# A small binder on the basic face of an RNA methyltransferase

The surface we are looking at is a helix rich in lysine and arginine, a neighboring β-strand, and the loops around them. It belongs to ribosomal RNA small subunit methyltransferase I from Campylobacterota, and a minibinder of 74 residues covers it with loops and strands of its own.

Target sequence: MLTFVPTPIGNPQDITLRAMKIFEKAEIFLCEDTRHTKRLLKLLKERFAMVYPEAEFHSFNEHNGEERLAQFGEVLESKEVVYVSDAGMPVISDPGQLLVAYCQQNAIAYDVLPGASAVTTAYAASGFEEGKFLFYAFLPHKGKERSSALSEAMNNGYNTVLYEAPHRLEKLLDEIVEMDAERELFLAKEISKKYQHYYRGNAKSLRDDFKEITIRGEWVVVIKAKKSLHKSLSFDEVLTLDLPPKVKAKLLAQLSDRPVKEWYETLIKH

Starting binder: GFTREEALKILEKNFDDYKEEDVLGFEVIGNKIIFYLKDYDEEDDEEYEDYGLVDIAEYDIDTGFVKEYVIKIN

Predicted structure:
Amino acid sequence: MLTFVPTPIGNPQDITLRAMKIFEKAEIFLCEDTRHTKRLLKLLKERFAMVYPEAEFHSFNEHNGEERLAQFGEVLESKEVVYVSDAGMPVISDPGQLLVAYCQQNAIAYDVLPGASAVTTAYAASGFEEGKFLFYAFLPHKGKERSSALSEAMNNGYNTVLYEAPHRLEKLLDEIVEMDAERELFLAKEISKKYQHYYRGNAKSLRDDFKEITIRGEWVVVIKAKKSLHKSLSFDEVLTLDLPPKVKAKLLAQLSDRPVKEWYETLIKH
Amino acid sequence: GFTREEALKILEKNFDDYKEEDVLGFEVIGNKIIFYLKDYDEEDDEEYEDYGLVDIAEYDIDTGFVKEYVIKIN
């Protein structure tokens, strides 16, 4: 059986009792970093009296996930296999989705345990209304891909959660200020760790405060949704508009994966 | 046998999470290379207590199969 187990995001006391029971039975660990997982298990043994498992440890990352799946796929039914990320909820920001999909395709029993999650903790702490939010993880590092992703995060109409590294946080704040200086943000520093701190304010005030300090640790950024002043047209609304066929085909192509020519040919047949 | 340089190349090629600085020693037993590894990194982490445990990386010379596990030191 394959079990996906959340791990602490900063405080070892955030480990669940179920997680430790599953670890004690494990025969194989699939981990982002085998060294990190071994250290966590040693700490759990010493501080919480967990029985250290007699298990093998194998890395599972974006570079070897397909190879590891081919190697271990057949034992997922017959052995106690545990998948962990380095911290928090597995699968979300790592290649563990390959294992989930494999289990579903092959009718293999699996379970994802509840546990520590930086995303949900930061969103809950933000005080922002609405139960709906989007998670964008880390933005691209630079270039058009980054500016496009940040523009989407700022303008999608939902409260949006980002991860950010300490050395990139000032850059991110500068970029947000350039787009919308009054945008309300919530920043969570070092969740569940000794130096945890929450910040809430508009982008400009937070940017100005952070220019005078050394930025350290891991960050979660929650961008408050902005009320859209622009109405967008849906695919179905464009279909019903009384437009010249070439204009309609251009709009439909922007809203789909089909090129203008294919849309135009479809539209003129009727 | 294997020279230290040859053994370290095998470690780095086959084990993603360990480097030369992590190696306490190695030996060849039968068809396997056994690496004895540090369980902490002084540069990246808080100081770890010694729990009487040693990290092991094992490479099968004939098949290229690998294992990682932990043993107790009495």

All the structures and effects we discuss come from computation, and none from experiment. Each mutant is compared with the parent sequence, meaning the best design up to that point, and every swap is made in the binder.

## The loop beside the target helix

We begin with E42P, which is predicted to be harmless, with no real gain either. Neither the glutamate nor the proline keeps a lasting contact with the target, so this loop position seems to accept a stiffer, uncharged residue. The parent sequence stays as it is.

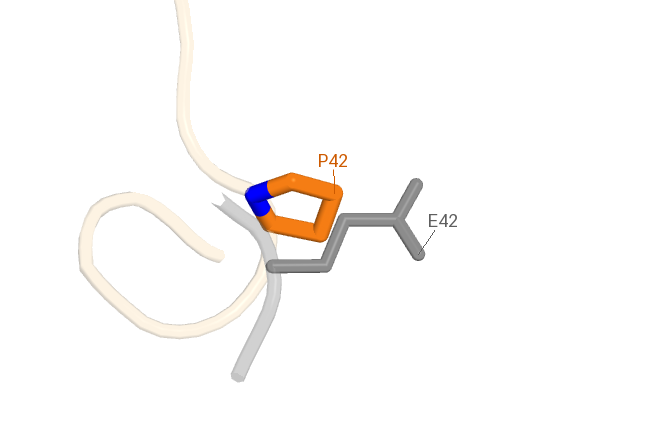
In the E42P close-up, no target residue is near enough to be drawn; throughout these views the old side chain is gray, the new one orange and the target blue. In every panel, a dashed line is a polar contact in that particular model; the text counts only contacts that most of the models share.

## The fourth strand and its surroundings

Next comes Y48R+V66L+K67V, and predicted affinity is lower. In the parent sequence, binder Y48 rests against target R39, binder V66 grazes target H58, and binder K67 forms a salt bridge with target E56. The mutant cannot be placed on the target with confidence, so we have no new contacts to read. Setting an arginine beside an arginine could hurt, as could losing the salt bridge, but the swaps come together and we cannot assign the blame. We keep none of them.

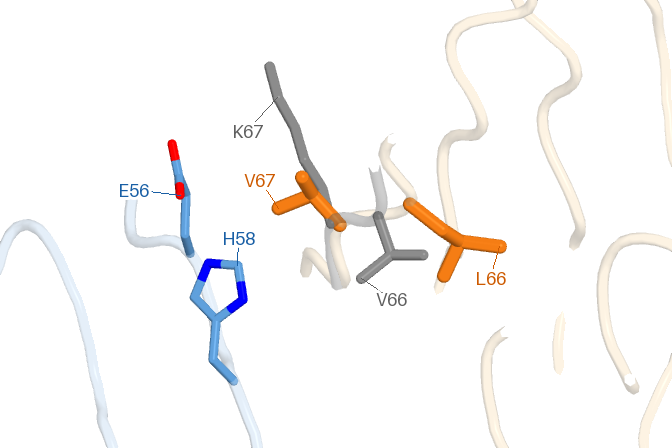
K67V and V66L are shown with target E56 and H58.

The single swap E68K is computed to be strongly unfavorable. Binder E68 is a busy residue: it makes a salt bridge with target K38, hydrogen-bonds to target T34, and lies against T34 and F57, while its backbone pairs with that of F57. With lysine there, no reliable binding mode emerges. A likely reason is that the site needs the carboxylate, and we have put a positive charge in its place. The glutamate stays.

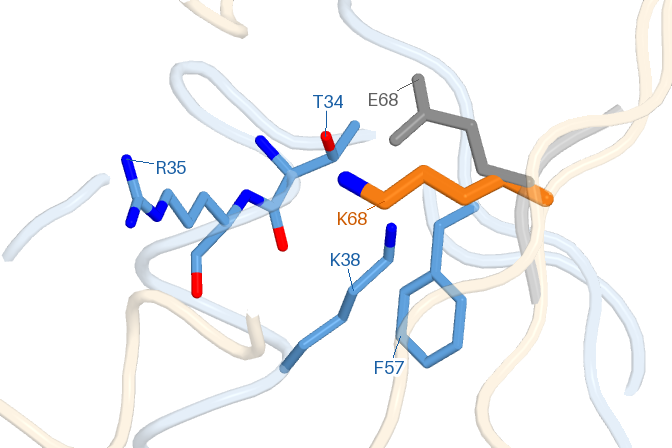
E68K, with the mutant laid onto the earlier design's pose, is shown with target T34, R35, K38 and F57.

Two positions along, V70R is expected to reduce affinity sharply. The binder's valine nestles among target K38, K42 and Y52, where the hydrocarbon stems of the lysines and the aromatic ring can offer a nonpolar seat. The arginine mutant's placement is uncertain. We can infer that a long, positive side chain is a poor match for a small space flanked by lysines, and we keep the valine.

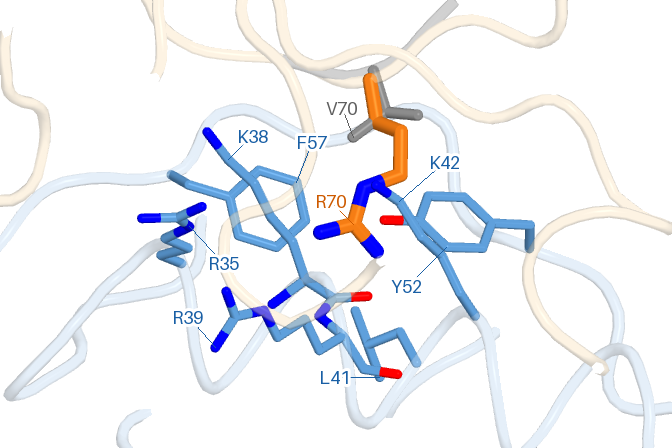
V70R, laid onto the earlier design's pose, is shown with target residues including K38, K42, Y52 and F57.

## Around target D33 and T34

With D17N+G25S+F65Y, predicted affinity increases. Binder D17 hydrogen-bonds to target T34, but it also sits against target D33, putting like charges close together. Asparagine keeps nearly the same shape without the charge, and here its backbone hydrogen-bonds to target R35. Binder position 25 stays clear of the target before and after, while the new Y65 brushes target E56, H58 and Q71. Relief of the repulsion is a plausible explanation, although no swap is tested alone. This mutant becomes the parent sequence.

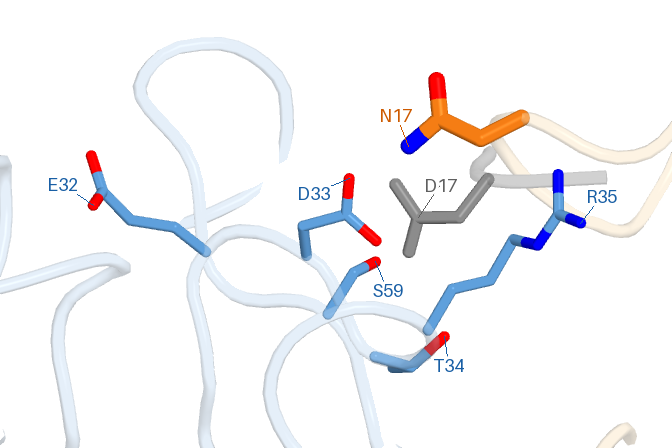
D17N is shown with target E32, D33, T34, R35 and S59.

Now we try E68Q, and predicted affinity is far lower. Glutamine is about the size of glutamate and can still form hydrogen bonds, but it cannot make the salt bridge to target K38. As with lysine, the model finds no dependable fit. Taken together, the two swaps suggest that binder position 68 needs the negative charge itself, and that being polar is not enough. E68 remains.

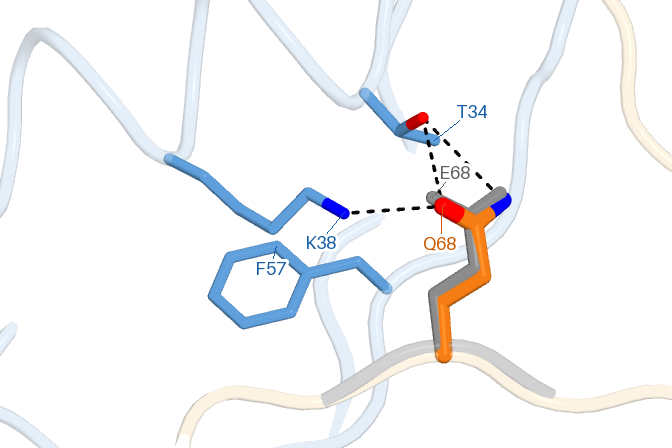
E68Q is shown with target T34, K38 and F57.

## Positions at the rim

The charge reversal E20K is predicted to be helpful. Neither residue has a steady contact with the target, though nearby, binder N17 gains a hydrogen bond to the backbone of target T34. The effect may be indirect, through the shape of this acidic binder loop, but the contacts do not establish that. We carry K20 forward.

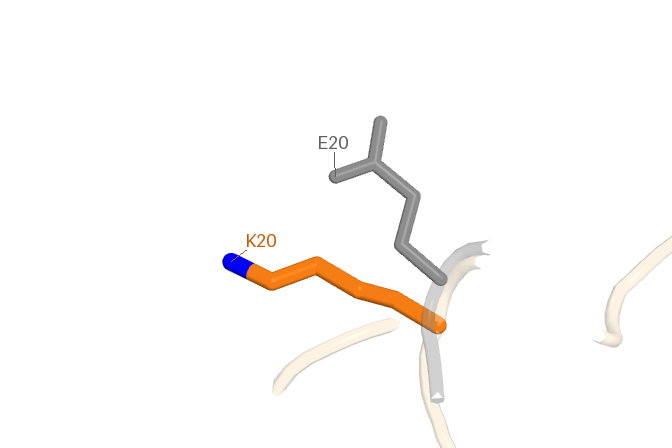
E20K is shown with no target residue close enough to be drawn.

We return to E42P on this newer parent sequence, and it is computed to be favorable. This time the proline leans on target R39, which the glutamate does not reach. Binder Y40 gains contact with target R35 and a hydrogen bond to H36, and the backbone of binder N17 bonds to R35. In exchange, N17 loses its hydrogen bonds to target T34, and binder D22 loses its salt bridge to R35.

Proline restricts the backbone, so it may help settle the loop against the helix. Since the same swap makes no difference in the starting design, its value appears to depend on the surrounding sequence. P42 joins the parent sequence.

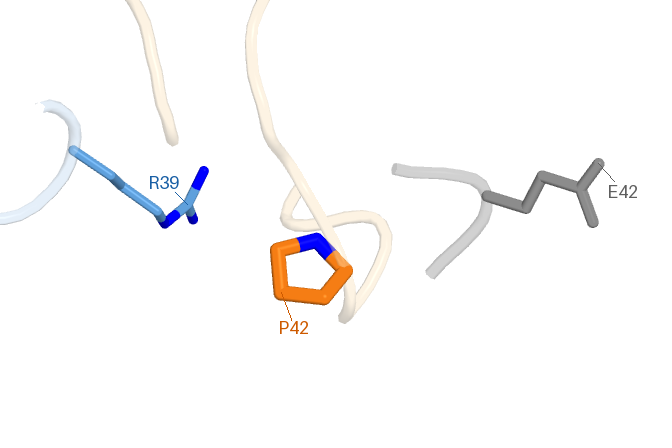
E42P is shown with target R39, with the old binder laid onto the new pose.

Trimming a side chain, V66A is expected to enhance affinity. Both valine and alanine only skim target H58, and the changes lie elsewhere. Binder Y65 now rests on H58 and binder N17 regains its hydrogen bonds to target T34, while binder Y40 loses its bond to target H36 and binder P42 leaves target R39. Perhaps the smaller residue lets the neighboring tyrosine sit closer. We adopt the alanine.

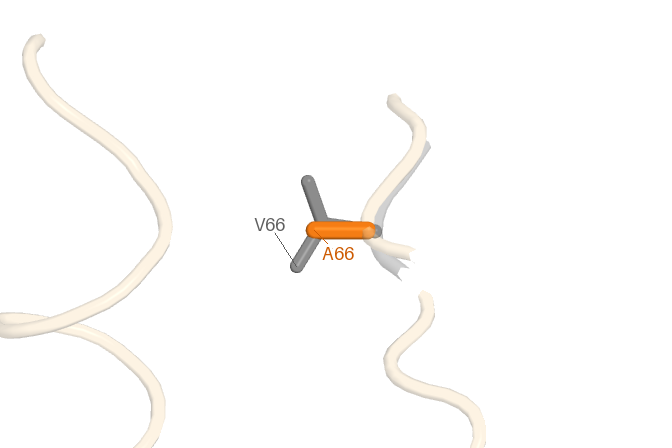
V66A is shown with no target residue near enough to appear.

## Along the target's basic helix

For Y18D, predicted affinity decreases steeply. Binder Y18 lays its ring against target R35 and hydrogen-bonds to target K38. An acid might look attractive near those positive charges, yet the short aspartate makes no lasting contact at all. Binder N17 also lets go of target T34, and binder D16 of target N61. New salt bridges, from binder D16 to target R68 and from binder D55 to target K38, do not make up the loss. The tyrosine's reach and flat face seem to matter more than a matching charge, and it stays.

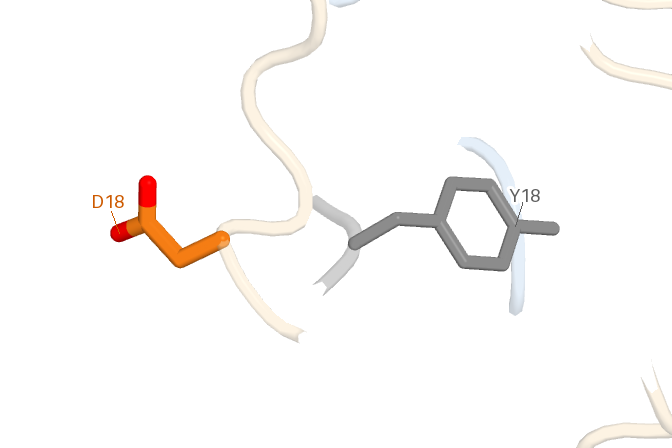
Y18D is shown with the old binder laid onto the new pose and no target residue close enough to be drawn.

The combination Y18W+D39T+L53H is predicted to be harmful. Tryptophan still covers target R35, but the hydrogen bond to target K38 is gone. Threonine gives up the salt bridge between binder D39 and target K42. Histidine keeps the leucine's contacts with target K42 and K45 but loses Y52. Contacts also shuffle elsewhere, and binder K72 comes close to the like charge of target K45. Each swap gives something up, so we cannot single one out, and the parent sequence is unchanged.

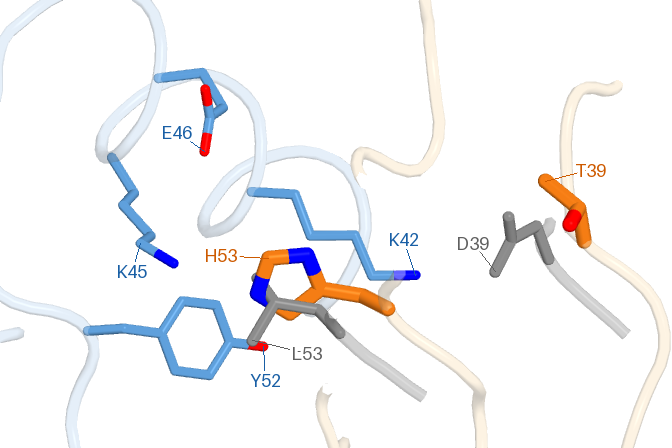
L53H and D39T are shown with target K42, K45, E46 and Y52.

Our next mutant, Y48D+Y65S+A66T, is computed to be very unfavorable. Binder D48 does form a salt bridge with target R39, where the tyrosine offers packing. But binder Y65 hydrogen-bonds to target E56 and lies against E56 and H58, and serine keeps none of this; binder T66 makes only glancing contact with E56. The whole binder shifts, and its D16 trades hydrogen bonds to target N61 and N64 for contacts with the S59 backbone and R68. Losing the tyrosines may be the cost, though the swaps are not separated. Again, new salt bridges do not guarantee a better design, and we set this one aside.

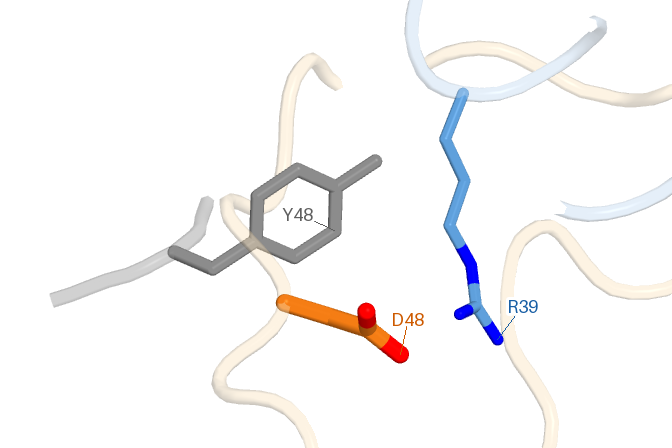
Y48D is shown with target R39, with the old binder laid onto the new pose.

With Y48M alone, predicted affinity is essentially unchanged. Methionine lies along target R39, as the tyrosine does, and also reaches target L43. That suggests binder position 48 can manage without an aromatic ring if it still supplies a sizable nonpolar surface. With no clear gain, we retain Y48.

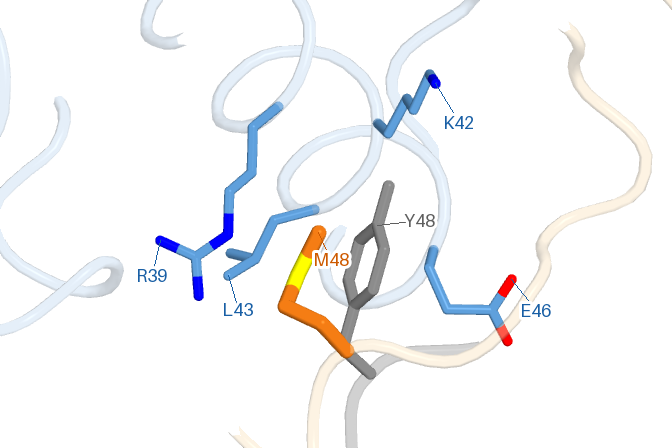
Y48M is shown with target R39, K42, L43 and E46.

The run of glutamates D39E+Y40E+D41E is predicted to be neutral. Binder E39 preserves the salt bridge with target K42. Binder E40 stays against target R35 and H36 and hydrogen-bonds to H36, but it leaves R39 and approaches the like charge of target D33. Binder D41 and D45 no longer form salt bridges to target R39, and binder E46 takes up that role, while binder Y65 slips off target H58. Gains and losses may simply cancel, and the parent sequence stands.

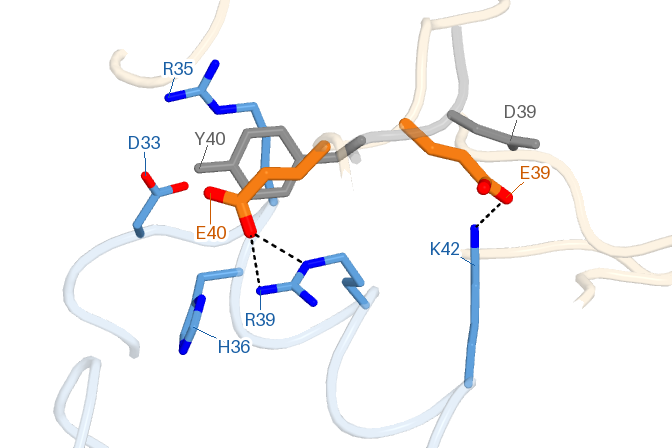
Y40E and D39E are shown with target D33, R35, H36, R39 and K42.

## The whole interface

The best design carries D17N+E20K+G25S+E42P+F65Y+V66A. Its predicted affinity is much higher than that of the starting binder, and its interface is modelled with confidence.

Final binder: GFTREEALKILEKNFDNYKKEDVLSFEVIGNKIIFYLKDYDPEDDEEYEDYGLVDIAEYDIDTGYAKEYVIKIN

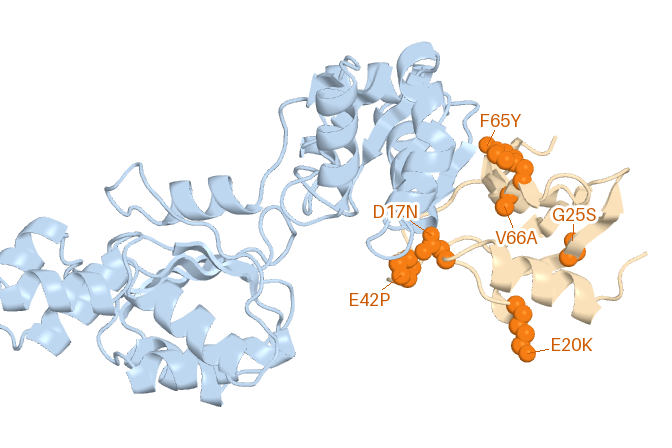
The final complex is shown with the target in pale blue, the binder in pale orange, and the side chains that differ from the start as orange spheres.

So what does this target want? The predictions most clearly favor a glutamate at binder position 68, paired with target K38 and T34, a compact nonpolar residue at 70 against target K38 and Y52, and a tyrosine at 18 spanning target R35 and K38. They argue against removing or reversing the charge at 68, putting arginine at 70, or shortening 18 to an acid.

Around that core, the favored design meets target R39 and K42 with binder acids D39, D41, D45 and D55, and covers the helix with binder Y40, Y48 and L53. Binder Y65 and K67 engage target E56, and binder D16 hydrogen-bonds to target S59, N61 and N64. The evidence here is softer, since most of these positions change only in groups or not at all, and methionine serves about equally at 48.

At the edges, the predictions favor alanine at binder position 66 and, in this background, lysine at 20 and proline at 42. More tentatively, they favor a neutral amide at 17, beside target D33. Although this surface is basic, they give no support to adding acids wherever possible: the preferred design puts negative charge where it can reach a partner, and keeps the side chains that lie along the target's arginines and lysines.